A phenylalanine on one of the target's helices lay at the heart of the binding site, with several binder side chains gathered around its ring. The target was a TPR repeat protein from Cytophagales, or possibly one domain of it, and the binder was an 87-residue miniprotein that met it with β-strands and loops. All structures and binding outcomes described here were predicted by computation, and none was measured.

Target sequence: MNSSRLNQLLKFLQEDPNDPFTIYALATEYKTHDASKSRMYFEKLLKDHPDYLPTYYHVAQLYMALGLKQQAEESFLKGIDLAKTQNNSLALRELQNAYNEFLFDDE

Starting binder sequence: MISEKEAEERVREIFKELKDYLKISQATRLKDGSVRVPFLFEDKDGDMVALGLIIYDLEGRPSFENLDTDEPETIPETIERLKKLMQ

Folding the sequences together gives this model.
Amino acid sequence: MNSSRLNQLLKFLQEDPNDPFTIYALATEYKTHDASKSRMYFEKLLKDHPDYLPTYYHVAQLYMALGLKQQAEESFLKGIDLAKTQNNSLALRELQNAYNEFLFDDE
Amino acid sequence: MISEKEAEERVREIFKELKDYLKISQATRLKDGSVRVPFLFEDKDGDMVALGLIIYDLEGRPSFENLDTDEPETIPETIERLKKLMQ
């Protein structure tokens, strides 16, 4: 975790508490060092910014790691639909690959 | 003085070779009239590898601040470093 980045992101959050970029960056920065905070920020994105596409790859992976298969699948499918709507072919490919791995890991 | 929307478009043009790895914030107009555009880059695993700011002054001239390091880095140097990281 980069302490300089974290401090700057927390400052950005104070300036705009509902900026999806800042919330996403905080969620990502906490991912390996404070899983509870990372989950909190990703779930805030789901609630407040359901059209913020980058969230869905990470939150689906989070739910997989927690064993929450129904929530993981729902997150993959929502992300895939949103990527198609936004014409984001890279995100669509990444989400489809991850979803396929999710489906076949149960075999 | 450039608009917030134009500032965002200029940042995307600066990093166009890395567009698939780039995320930017909505631009903010500062009290002095300058426009701030935060940006980040992620690697293929979704880990953040760069966080920075581009600020356009009243004359539309960009300045760059790398938030990952204390060492000064120009925009072309940052692009080259990120290209190597993304390969």

That phenylalanine, F21, formed a nonpolar surface with the target's F12, Y24 and A25, bordered by its charged R5, E15 and K31. A script chose the changes, and each mutant was built on the running best and compared with it.

The first mutant combined L40V and V49K. The binder's L40, on strand 3, rested against the target's F21 and A25, while its V49, on strand 4, only grazed target R5. The predicted binding outlook was strongly negative. No bound arrangement could be modelled reliably, so although a shorter side chain at position 40 may have left the central ring poorly covered, neither change could be singled out.

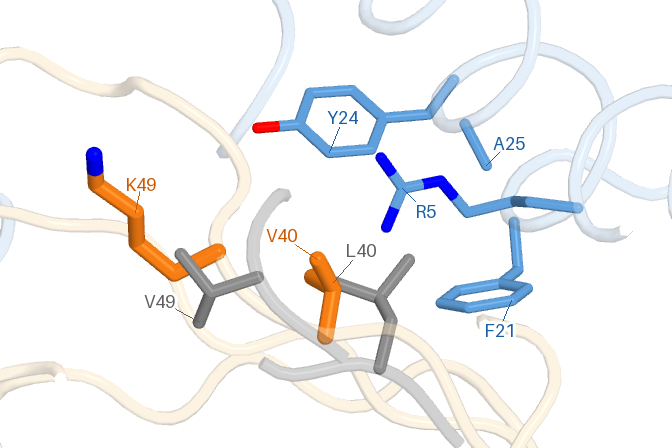
L40V and V49K are shown with old side chains in gray, new ones in orange, and target residues R5, F21, Y24 and A25 in blue. The close-ups each come from a single predicted structure, whose polar contacts are dashed; a bond that most other predictions lack is treated as absent in the text.

S25L and L67H altered two binder loops. S25 had hydrogen-bonded to target D19 and touched F21, and L67 had lain against target Q8 and F12, with a backbone hydrogen bond to S4. If tested, this mutant would be expected to fall far behind the running best. It yielded no dependable complex. Either the loss of a small polar residue or the added polarity beside target F12 could have been responsible.

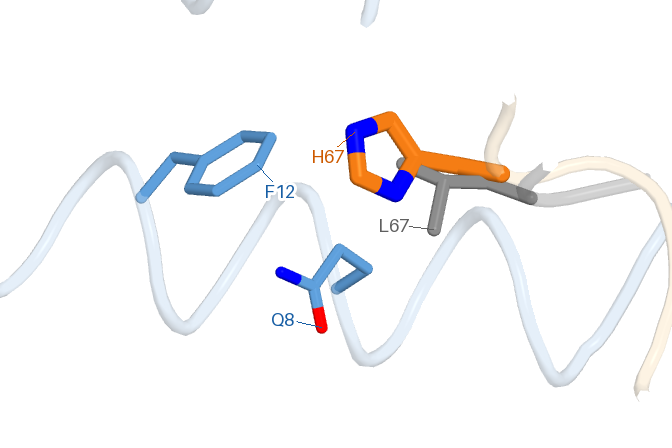
L67H is shown beside target residues Q8 and F12.

K16S was paired with P38F. The binder's K16, in a loop, had no lasting contact with the target, whereas its P38, on strand 3, sat against target F12 and F21. The modelled interface was better than that of the running best, and both changes were carried forward. F38 met the same two rings, and binder G46 gained a backbone hydrogen bond to target K31, although hydrogen bonds to target D19 and S4 disappeared. Proline lacks the amide hydrogen used in strand pairing, so its removal plausibly helped, but a contribution from K16S could not be excluded.

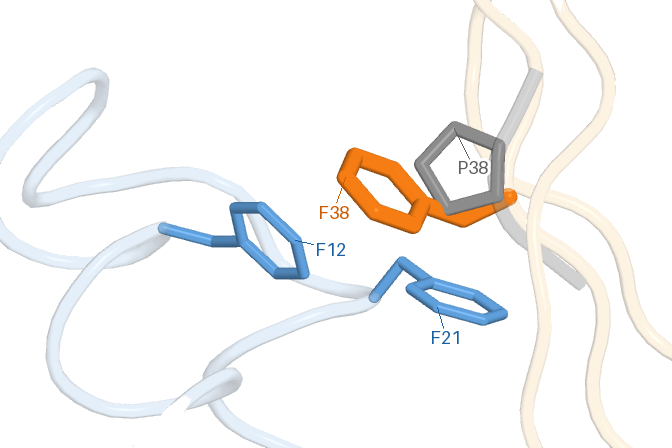
P38F is shown with target residues F12 and F21.

F39Y and D68G were examined next. On strand 3, F39 had only brushed target F21, while the loop residue D68 had made a salt bridge with target R5 and a backbone hydrogen bond to N2. Predicted binding was essentially unaffected, and neither change was kept. Y39 remained marginal, and G68 made backbone hydrogen bonds to target N2 and Q8, the latter perhaps compensating for the missing salt bridge.

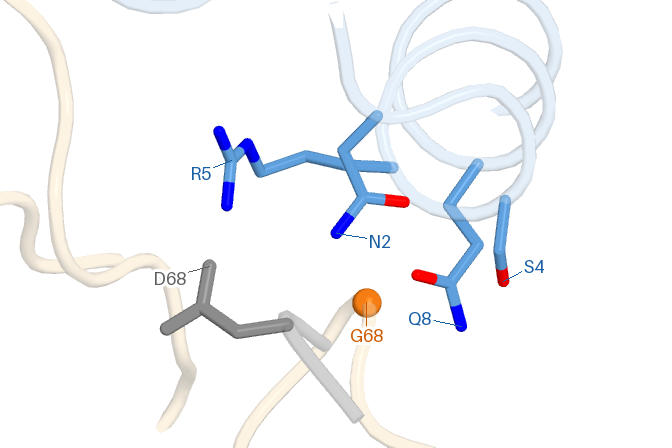
D68G is shown among target residues N2, S4, R5 and Q8.

D20S and I24F replaced a loop aspartate that leaned on target L90 and a strand 1 isoleucine that scarcely reached target F21. In short, binding was predicted to be worse. F24 lay against the target's F21, Y52 and P54, but S20 lost hold of the target, and binder K23 left target Y24 and P54 for a salt bridge with E94. The new ring may have displaced this edge of the binder, though its effect was not separated from that of D20S.

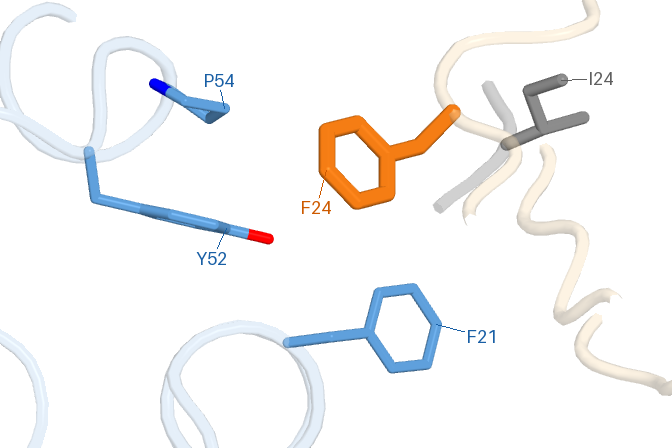
I24F is shown with target residues F21, Y52 and P54, with the old binder laid onto the new pose.

F38V exchanged the strand 3 phenylalanine that contacted target F12 and F21. This mutant gave a gain in predicted affinity and became the running best. Valine still reached both rings, binder R36 settled against target F12, and binder L67 recovered its backbone hydrogen bond to target S4. A compact, β-branched residue probably suited the strand while letting its neighbours approach the target.

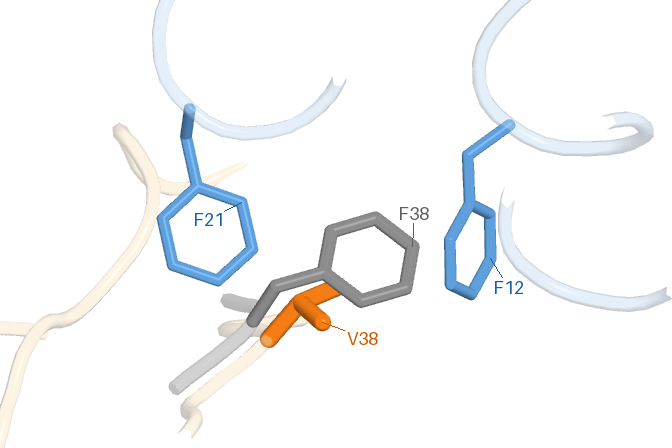
F38V is shown beside target residues F12 and F21.

I24H and S25A changed adjacent binder residues, of which I24 had skimmed target F21 and S25 had rested on it. The outlook for binding, as computed, was sharply negative. H24 contacted that ring, but A25 made no consistent contact, and the binder's D20 and K23 came away from target L90, Y24 and P54. As with I24F, a ring at position 24 coincided with losses nearby, although removal of the serine hydroxyl may also have mattered.

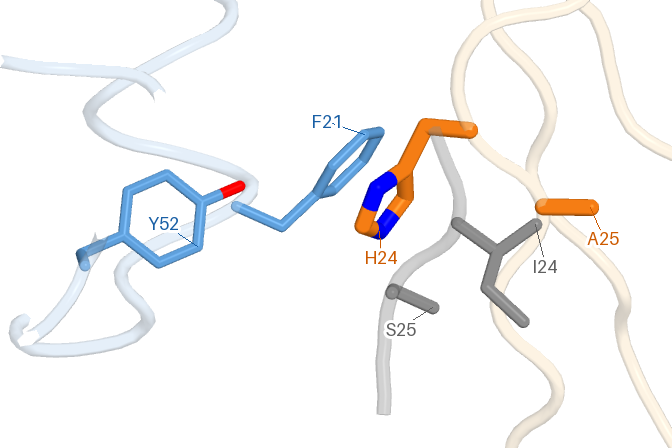
I24H and S25A are shown with target residues F21 and Y52.

M48Y replaced a loop methionine that lay against the target's R5, A25 and T28 and made a backbone hydrogen bond to R5. In a test, it would be expected to trail the running best by a wide margin. The tyrosine kept those neighbours, reached target E29 and hydrogen-bonded to the backbone of A25. Binder L67, however, lost target S4 and F12, and binder D68 lost its bond to target N2. The rigid ring was probably too bulky here and levered the other loop away.

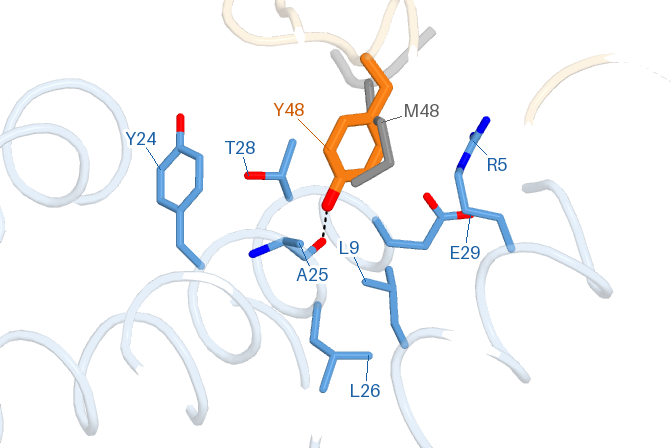
M48Y is shown among target residues including R5, A25, T28 and E29.

D68A removed the loop carboxylate that paired with target R5, at a position that also made a backbone hydrogen bond to target N2. The predicted interface was worse than that of the running best. Alanine kept the backbone bond and still touched the arginine, but could form no salt bridge. The charge therefore seemed useful, and the earlier glycine may have offset its loss through the extra bond to target Q8.

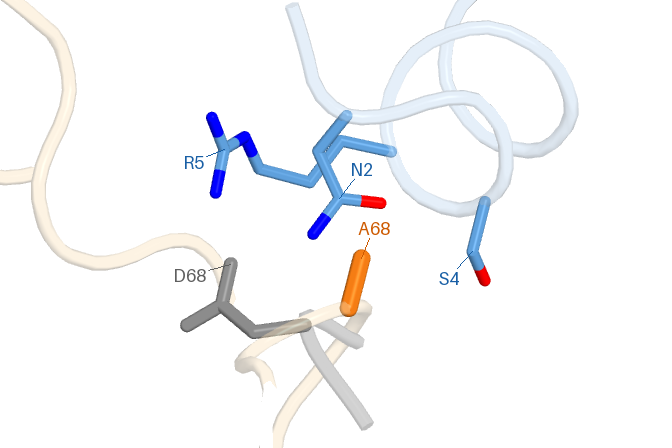
D68A is shown with target residues N2, S4 and R5.

E42I was then examined on strand 3, where the glutamate had both lain against target Y24 and hydrogen-bonded to it. Modelled binding was greatly diminished. Isoleucine touched target Y24 and T28, but the hydrogen bond was gone and binder K23 slipped off the tyrosine. Nonpolar contact apparently could not stand in for a polar partner at this spot.

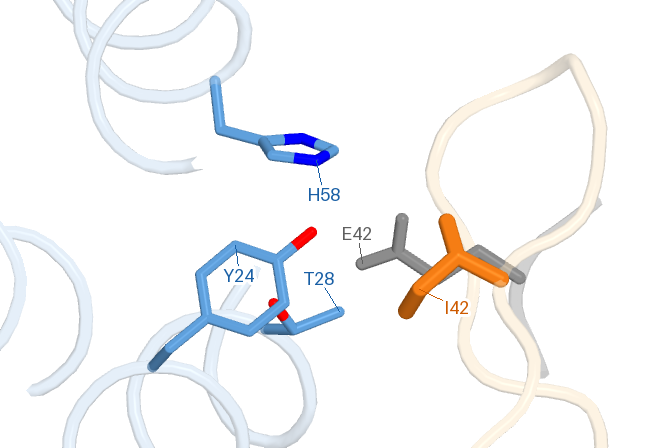
E42I is shown with target residues Y24, T28 and H58.

K23L altered the strand 1 lysine that stretched across target Y24 and P54. The prediction, in brief, was little change in binding, and the lysine was retained. Leucine made no persistent contact, but binder I24 moved onto target F21, Y24 and P54. This neighbour may have compensated both for the lysine and for contacts lost by the binder's D20, S25 and R36.

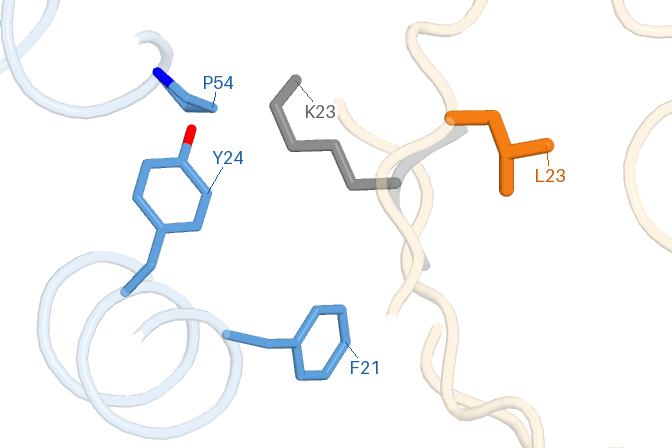
K23L is shown with target residues F21, Y24 and P54.

K23M put an unbranched, uncharged side chain in place of the same lysine beside target Y24 and P54. Predicted affinity was roughly at parity, and the change was not adopted. Methionine preserved both contacts and added target Y52, suggesting that the lysine served through its hydrocarbon chain more than its charge.

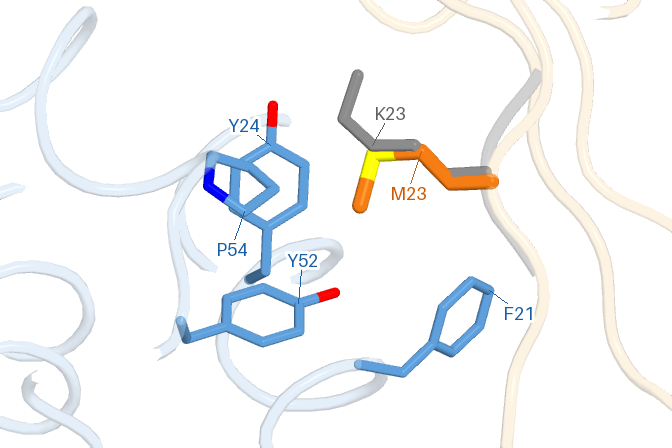
K23M is shown with target residues F21, Y24, Y52 and P54.

K23F introduced an aromatic ring where the lysine had met target Y24 and P54. The computed binding outlook was neutral, so the running best stood. Phenylalanine kept only the proline contact, while binder E42 gained a hydrogen bond to target H58. Position 23 thus appeared to tolerate several sizeable side chains without rewarding greater hydrophobicity.

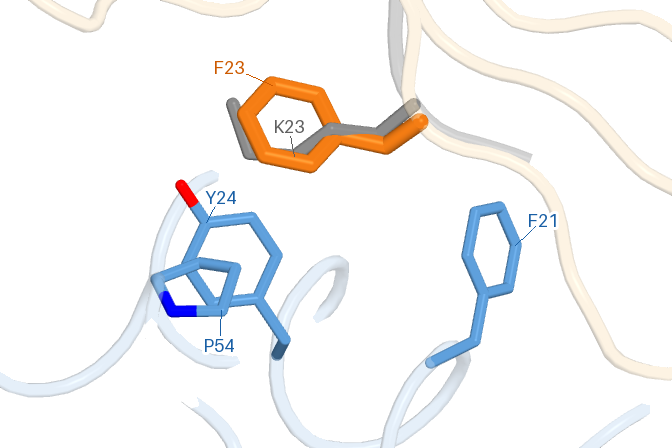
K23F is shown beside target residues F21, Y24 and P54.

F39V came with D47N. The binder's F39 had been at the fringe of target F21, and its loop residue D47 had formed a salt bridge with target K31. If tested, the mutant would be expected to come out about level with the running best, which stayed in place. V39 had no regular target contact, and N47 hydrogen-bonded to the same lysine. A neutral polar partner seemed sufficient there, at least in this pairing.

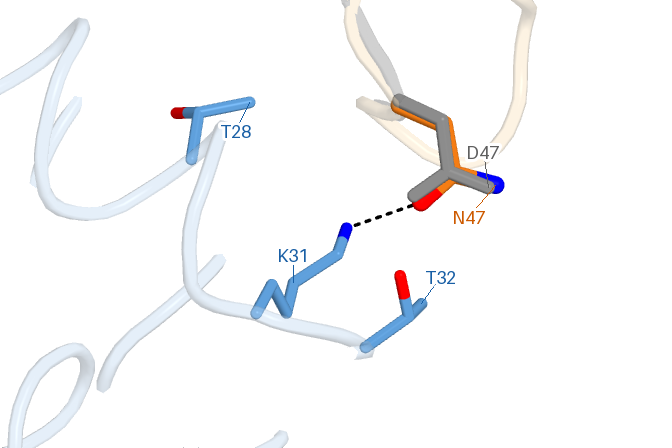
D47N is shown with target residues T28, K31 and T32.

M48I was combined with A50F. The loop methionine had nestled among target R5, A25 and T28, whereas A50, on strand 4, had hardly touched that arginine. The predicted interface improved on the running best, and both changes were carried forward. I48 kept the methionine's contacts and F50 stayed peripheral, while binder L51 regained target F21 and binder D68 drew against target N2. The less flexible isoleucine may have steadied the loop, or the phenylalanine may have supported the strand, but the contacts could not apportion the credit.

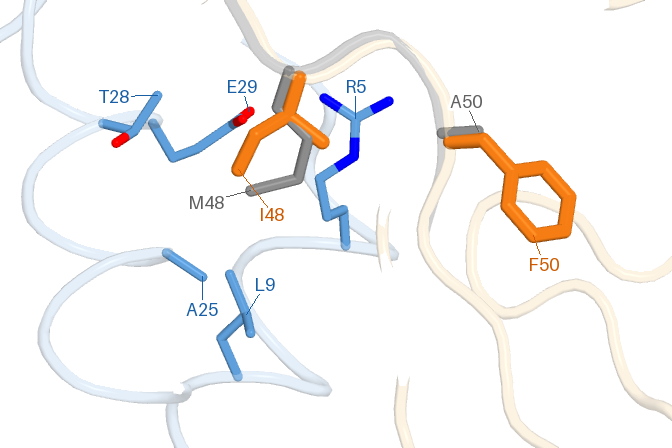
M48I and A50F are shown with target residues R5, L9, A25, T28 and E29.

S25W was examined in the loop where serine rested on target F21. Predicted binding was severely reduced. Tryptophan touched the target's F12, D19 and F21 and hydrogen-bonded to D19, with nothing lost elsewhere, so the contacts did not explain the result. Accommodating so large a ring may have strained the loop.

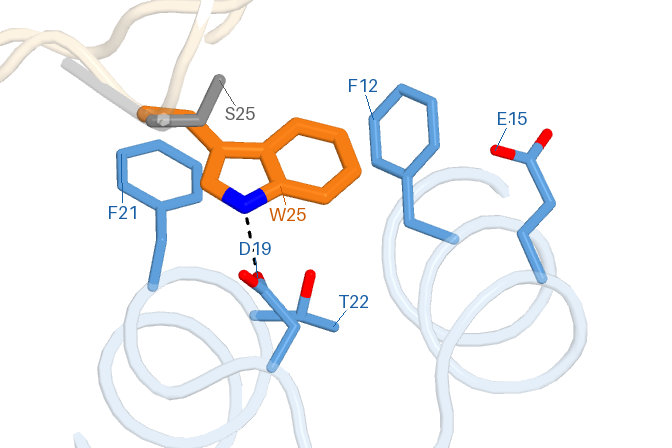
S25W is shown among target residues including F12, D19 and F21.

S25I substituted a branched, nonpolar residue for the same serine beside target F21. Put briefly, weaker binding was predicted. Isoleucine only glanced the ring, binder I24 shifted onto target F21, Y24 and Y52, and binder K23 lost target P54. Taken with the other changes at position 25, this suggested a preference for a residue both small and polar.

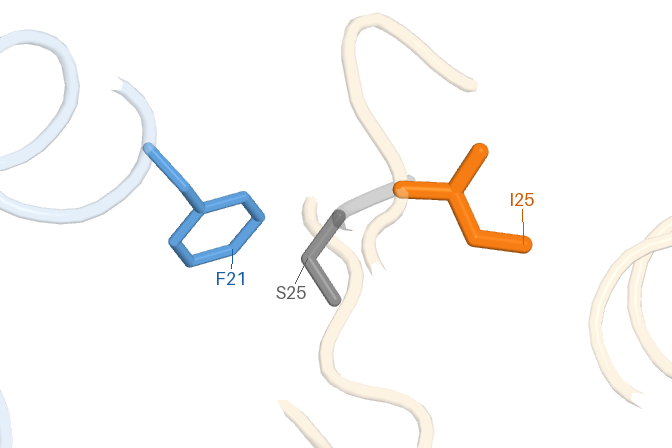
S25I is shown with target residue F21, with the old binder superimposed on the new pose.

R36M and F39P both fell on strand 3. R36 had lain against target F12 and formed a salt bridge with E15, while F39 had only a passing contact with target F21. The mutant showed a large loss of predicted affinity, and no credible complex emerged. Methionine could not supply the salt bridge, and proline may have disrupted the strand that carried much of the interface. Either could have sufficed.

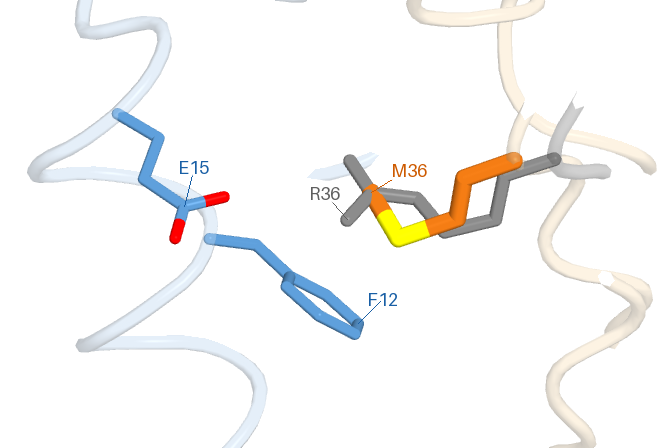
R36M is shown with target residues F12 and E15.

The best design overall carried K16S, P38V (by way of phenylalanine), M48I and A50F. It was predicted to bind far better than the starting design, and its interface was modelled with confidence.

Final binder sequence: MISEKEAEERVREIFSELKDYLKISQATRLKDGSVRVVFLFEDKDGDIVFLGLIIYDLEGRPSFENLDTDEPETIPETIERLKKLMQ

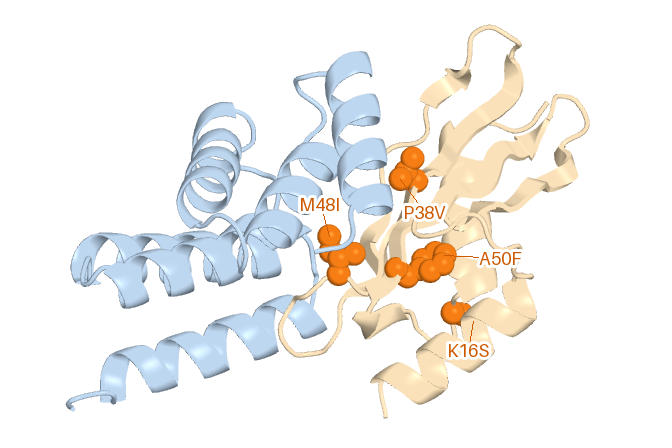
The whole final complex is shown with the target in pale blue, the binder in pale orange, and side chains that differ from the start as orange spheres.

For this target, the predictions favored a centre of moderately sized aliphatic side chains. The binder's V38, L40, L51 and L67 covered the target's F12 and F21, and its I48 fitted against target R5, A25 and T28. Only valine at position 38 was shown to help in isolation. Around this centre they favored polar partners, most clearly binder E42 for target Y24, a serine at binder position 25, and binder D68 for target R5. Binder R36 plausibly mattered through target F12 and E15, while binder position 47 accepted either aspartate or asparagine opposite target K31, and position 23 was permissive.

The predictions argued against bulky residues at binder position 25, tyrosine at 48 and a nonpolar replacement at 42, and less conclusively against rings at 24 and proline within strand 3. Larger side chains often touched more of the target while predicted binding fell, so the favored residues were those that fitted their own site and left their neighbours' contacts largely intact.